Engineer: The target is a DUF4920 domain-containing protein from Gemmatimonadota.

Target sequence: MRSALIASMPSLLVAMSCATVGGLRTEPLDRGVARRYSAPFDSVMTVVPAAVVSAGLDLKESQCYGDSLCVVIGTEGMTVGPSGNMGSMARVVVEATGDATIIRVLSRRRMANQVAAKEDYSLEILSQIEARLGLPHL

Starting minibinder sequence: QQQRRREQRQRLREVERAIQQAIRRLQQQIQQGQQGQQQQRQRFRRSQRGLRRLKAGEATQDDYSFLAQQLKRAGASNEEIRAAAQVALFAQDA

Analyst: Every structure and binding effect discussed here is a computed prediction, not a measurement.

Engineer: What does p.Arg82Glu do to the starting binder?

Analyst: The modelled interface deteriorates sharply, so the start remains the current lead. Arg82, on binder helix 4, lies against target Leu29, Asp30 and Leu69 and forms a salt bridge with Glu95, though target Arg104 is close. The glutamate design cannot be placed reliably, plausibly because the two target acids repel it.

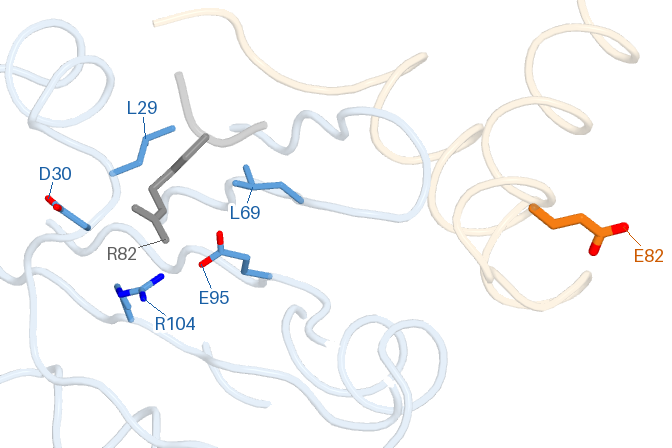
The p.Arg82Glu swap is overlaid on the earlier pose, with the old side chain gray, the new one orange, and target Leu29, Asp30, Leu69, Glu95 and Arg104 blue. Throughout, dashed lines are the polar contacts of just the one model drawn; the discussion ignores those that don't recur across predictions.

Engineer: How about p.Ser65Asn + p.Ala88Gly + p.Asp93Asn?

Analyst: Predicted binding is about the same, and the current lead stays. On binder helix 3, Asn65 keeps the hydrogen bonds to target Gly66 but loses the one to Cys64. On helix 4, Gly88 gives up most of alanine's contact with target Tyr65. Binder Asn93 trades a salt bridge with target Arg25 for hydrogen bonds to Arg25 and the Gly22 backbone. Gains and losses may cancel.

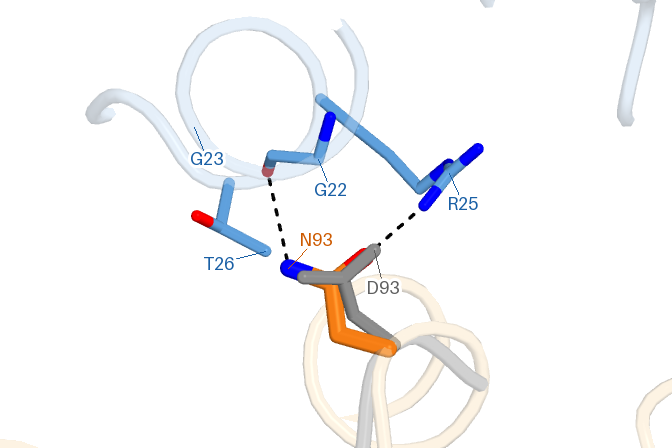
The p.Asp93Asn swap is shown with target Gly22, Gly23, Arg25 and Thr26.

Engineer: And p.Lys72His + p.Arg82Lys + p.Phe90Gln?

Analyst: That is a far poorer predicted binder, and it is dropped. His72, on binder helix 3, loses lysine's salt bridge to target Asp67, and binder Gln69 loses its bond to that residue's backbone. Binder Lys82 still pairs with target Glu95, and Gln90 still rests on target Thr26. The loosened hold on Asp67 is a suspect, but no swap is isolated.

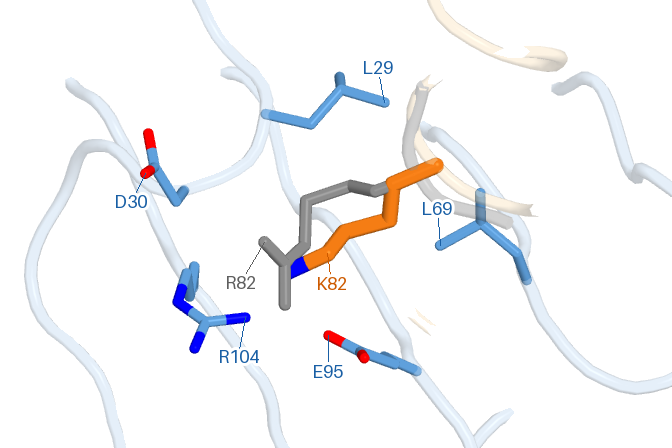
The p.Arg82Lys swap appears among target Leu29, Asp30, Leu69, Glu95 and Arg104.

Engineer: What comes of p.Ala84Val + p.Phe90Tyr + p.Asp93Asn?

Analyst: The modelled interface improves, making this the current lead. All three sit on binder helix 4. Position 84 has no lasting target contact before or after, and Tyr90 leans on target Thr26 as phenylalanine did. Asn93 again replaces the salt bridge with hydrogen bonds to target Arg25 and the Gly22 backbone. Unlike aspartate, an amide can donate to a backbone carbonyl, which may help, though the credit belongs to the set.

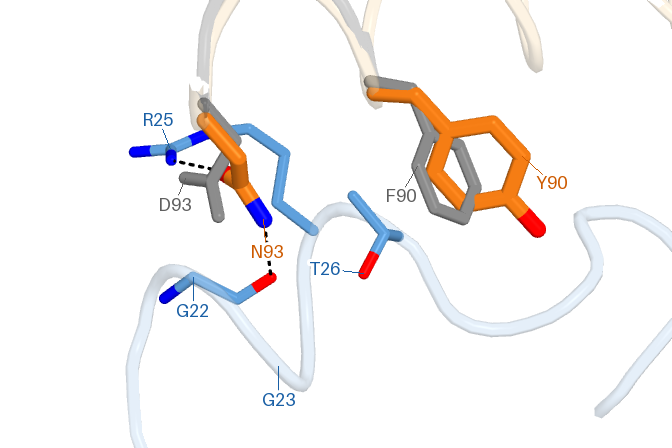
The p.Asp93Asn and p.Phe90Tyr swaps are shown beside target Gly22, Gly23, Arg25 and Thr26.

Engineer: From there, what about p.Arg82His + p.Ala85Ser + p.Asn93Arg?

Analyst: It is expected to be a much weaker binder and is set aside. With no dependable pose, only the old contacts offer clues. Serine puts a hydroxyl where binder Ala85 meets target Tyr65 and Leu69, Arg93 brings positive charge toward target Arg25, and histidine may fit poorly in place of binder Arg82.

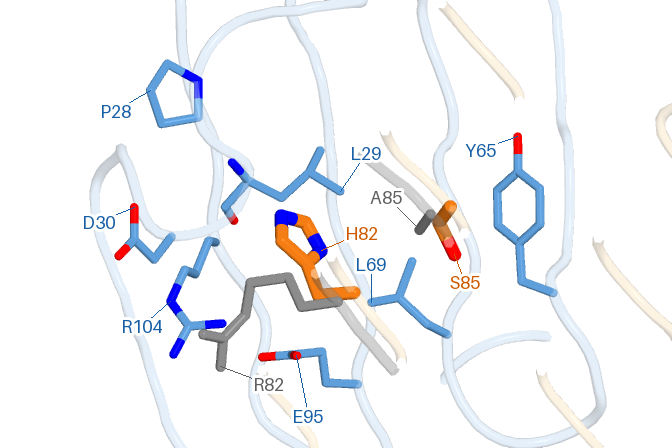
The p.Arg82His and p.Ala85Ser swaps are overlaid on the earlier pose near target Leu29, Tyr65, Leu69 and Glu95.

Engineer: How does p.Arg11Ile + p.Ile19Val + p.Tyr64Phe fare?

Analyst: It is a better predicted binder and becomes the current lead. Positions 11 and 19, on binder helix 1, make no persistent target contact in either form. Phe64, on helix 3, sits against target Tyr65 as tyrosine did, so the hydroxyl seems dispensable. Elsewhere, binder Asn78 gains a hydrogen bond to target Thr97, while binder Leu89 leaves target Tyr65. These shifts do not clearly explain the gain.

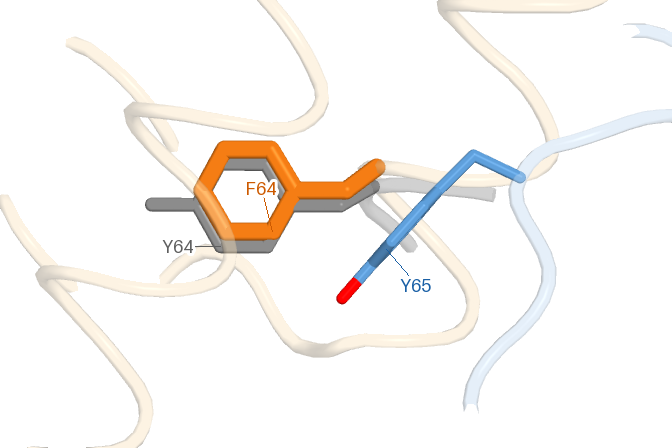
The p.Tyr64Phe swap is shown next to target Tyr65.

Engineer: What does p.Gln61His do?

Analyst: The modelled interface holds level, so the swap is not kept. On binder helix 3, glutamine's hydrogen bond to target Tyr65 gives way to histidine's bonds to target Gln63 and the Cys64 backbone. Binder Ser65 and Gln69 lose bonds to target Cys64 and Asp67 respectively, perhaps offsetting that.

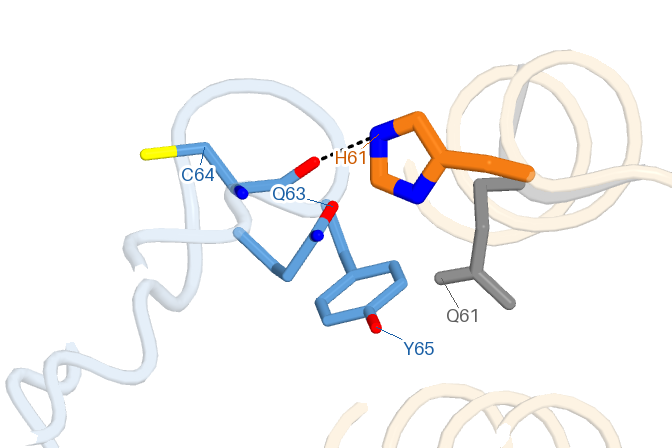
The p.Gln61His swap appears with target Gln63, Cys64 and Tyr65.

Engineer: And p.Gln69Glu + p.Arg82Tyr + p.Gln92His?

Analyst: The modelled interface deteriorates greatly, and the current lead stands. Gln69, on binder helix 3, hydrogen-bonds to both the backbone and side chain of target Asp67, whereas Glu69 holds no stable contact, suggesting repulsion between the acids. Binder Tyr82 bonds to target Glu95 and Arg104, and binder His92 to target Gln63, yet either swap could still share the blame.

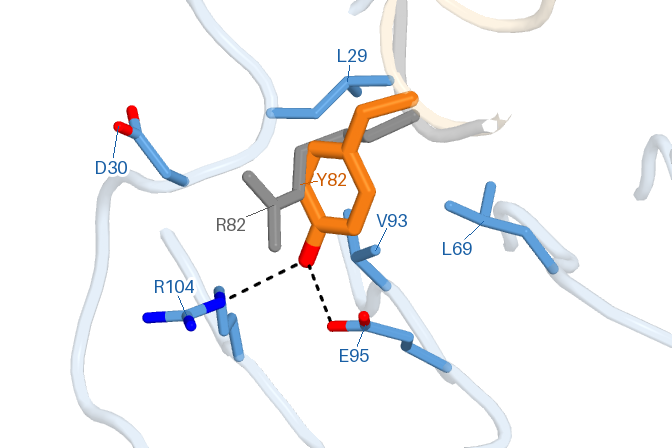
The p.Arg82Tyr swap is shown among target Leu29, Asp30, Leu69, Glu95 and Arg104.

Engineer: What about p.Gln92Leu?

Analyst: It is a comparable predicted binder and is not adopted. On binder helix 4, leucine keeps glutamine's contact with target Arg25 and also reaches Gln63, so the amide appears unnecessary here.

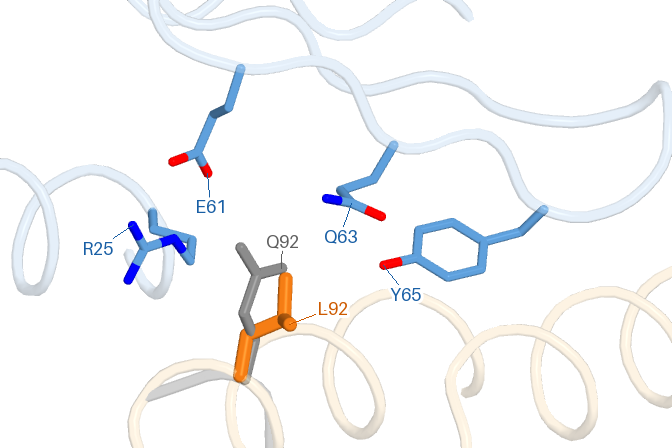
The p.Gln92Leu swap appears beside target Arg25, Glu61, Gln63 and Tyr65.

Engineer: What happens with p.Gln35Gly?

Analyst: This design is expected to be a stronger binder and takes over as the current lead. Position 35 lies in a binder loop, and neither residue steadily touches the target, so contacts do not explain the result. Glycine allows backbone angles that other residues disfavor, which might ease the turn between helices.

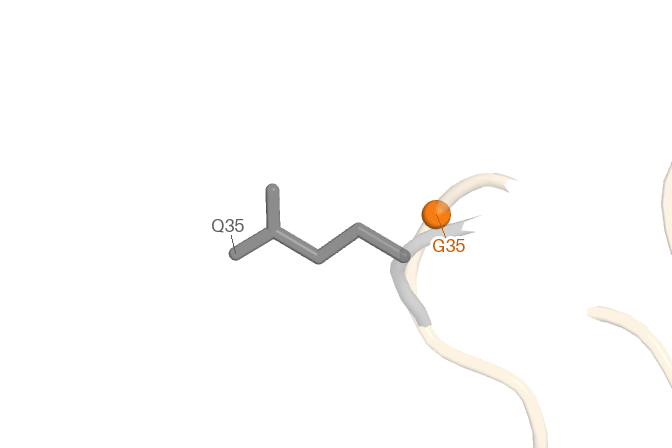
The p.Gln35Gly swap is shown with no target residue near enough to draw.

Engineer: How about p.Gln92Tyr?

Analyst: Expected binding is essentially unchanged, so glutamine stays. Tyrosine lies against target Arg25 and Gln63 and hydrogen-bonds to the latter, while binder Gln61 loses its contact with that same Gln63. As with leucine, extra contact from this position brings no clear benefit.

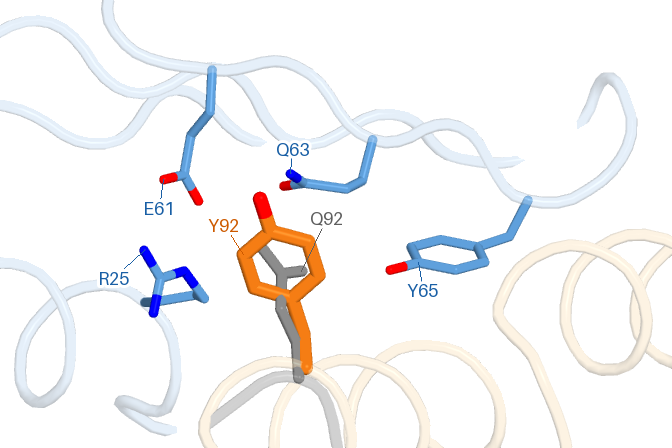
The p.Gln92Tyr swap is shown with target Arg25, Glu61, Gln63 and Tyr65.

Engineer: And p.Gln86Leu + p.Leu89Tyr + p.Asn93Gln?

Analyst: It is a much poorer predicted binder, with no trustworthy pose, and is discarded. In the current lead, Gln86 on helix 4 hydrogen-bonds to the backbone of target Thr26, Glu27 and Leu29, which a leucine side chain cannot do. Tyrosine may also crowd the spot where binder Leu89 meets target Arg25 and Leu29, and the longer Gln93 may misplace its amide. Their separate effects are unknown.

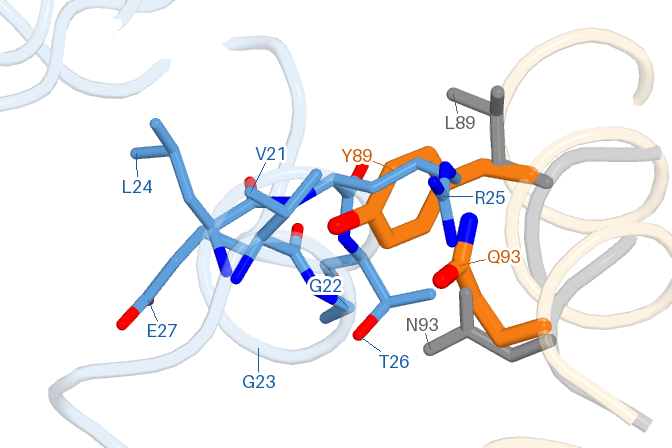
The p.Leu89Tyr and p.Asn93Gln swaps are overlaid on the earlier pose along target Val21 through Glu27.

Engineer: What comes of p.Lys72Asn + p.Arg82Gln + p.Ala85Met?

Analyst: This is expected to be a far weaker binder, so none of it carries forward. No reliable pose emerges. The swaps remove the charges that pair with target Asp67 and Glu95, and methionine may be too large for alanine's place against target Tyr65 and Leu69.

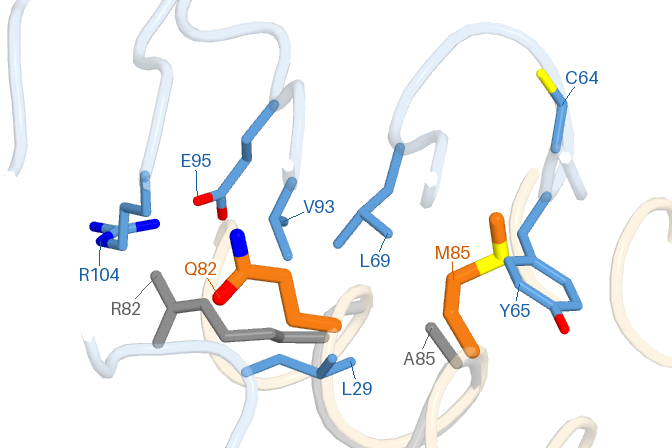
The p.Arg82Gln and p.Ala85Met swaps are overlaid on the earlier pose near target Leu29, Tyr65, Leu69 and Glu95.

Engineer: What does p.Arg82Leu do alone?

Analyst: The modelled interface is about as good, and the current lead keeps arginine. Leucine loses the salt bridge to target Glu95 but still nestles against Leu29 and Leu69, and it removes a positive charge from beside target Arg104. The bridge therefore looks dispensable if nonpolar contact remains, which suggests that glutamate's problem here is more than a lost ion pair.

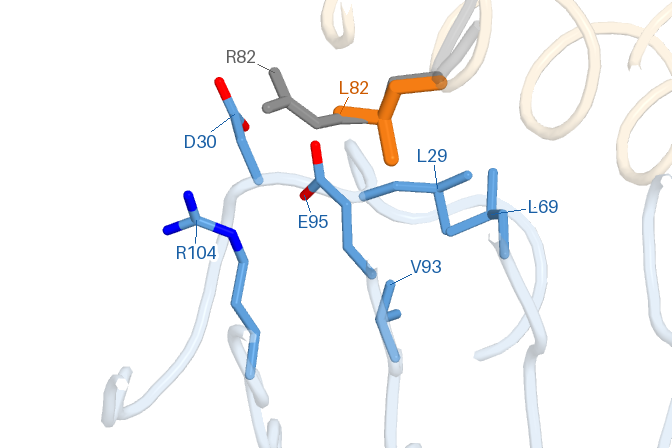
The p.Arg82Leu swap appears among target Leu29, Asp30, Leu69, Glu95 and Arg104.

Engineer: How does p.Tyr90Phe fare?

Analyst: It is an equivalent predicted binder, and Tyr90 is retained. Either ring rests on target Thr26, so the hydroxyl seems to add little in this setting.

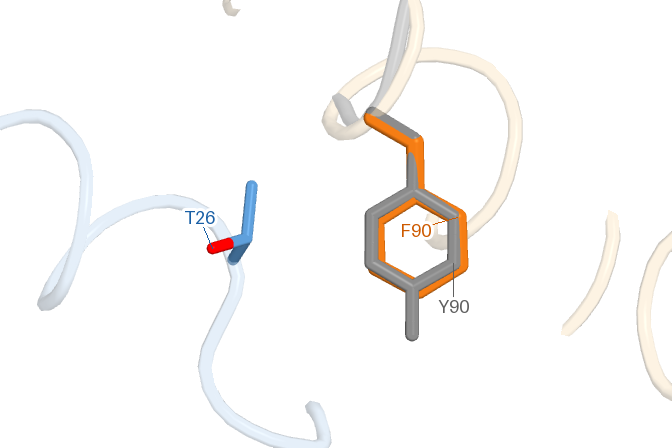
The p.Tyr90Phe swap is shown beside target Thr26.

Engineer: And p.Ile81Leu?

Analyst: Predicted binding hardly moves, leaving the current lead in place. Ile81, on binder helix 4, sits against target Ser68, whereas leucine only grazes Ser68 and Leu69. New contacts nearby, including binder Lys72 with target Ser68, may compensate.

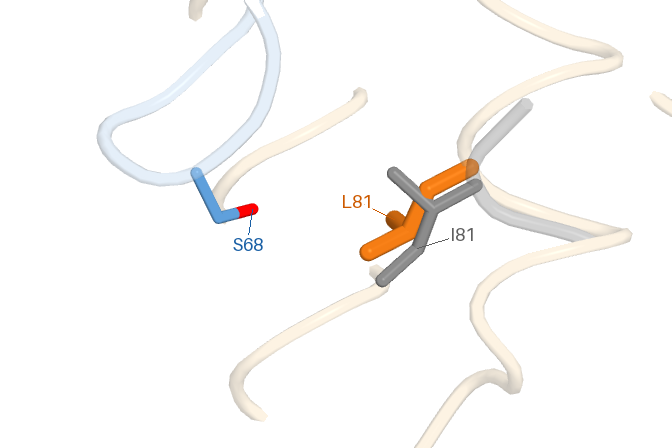
The p.Ile81Leu swap is shown next to target Ser68.

Engineer: Which design is best overall?

Analyst: The one carrying p.Arg11Ile + p.Ile19Val + p.Gln35Gly + p.Tyr64Phe + p.Ala84Val + p.Phe90Tyr + p.Asp93Asn. It is a far better predicted binder than the start, with a confidently modelled interface.

Final sequence: QQQRRREQRQILREVERAVQQAIRRLQQQIQQGQGGQQQQRQRFRRSQRGLRRLKAGEATQDDFSFLAQQLKRAGASNEEIRAVAQVALYAQNA

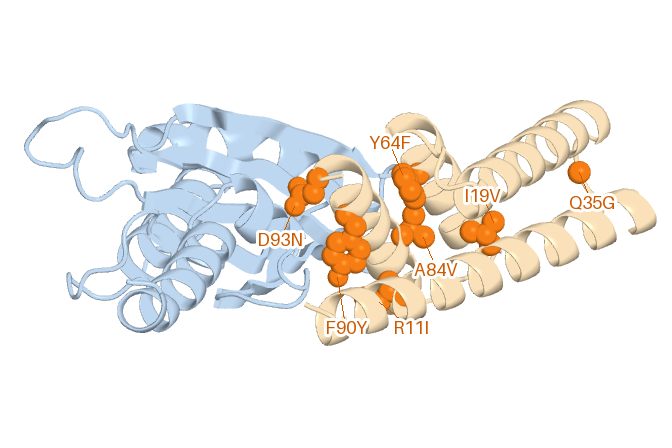
The whole final complex is shown with the target pale blue, the binder pale orange, and side chains that differ from the start as orange spheres.

Engineer: What does this target want from a binder?

Analyst: The predictions favor an interface carried by binder helices 3 and 4. An aromatic ring at binder position 64 and small residues at 68, 85 and 88 surround target Tyr65, while binder Gln69 and Lys72 hold target Asp67. Arginine or leucine at 82 covers target Leu29 and Leu69, and binder Gln86 bonds to the target backbone. Binder Leu89, a ring at 90 and Asn93 meet the stretch around target Arg25 and Thr26. Binder positions 61, 81 and 92 tolerate the single swaps tried, and glycine is favored at 35, away from the interface.

The clearest thing to avoid is glutamate at binder position 82. With less certainty, since these swaps come in groups, the predictions also disfavor an acid at 69, losing Lys72 or Gln86, a polar or bulky residue at 85, tyrosine at 89, and longer side chains at 93.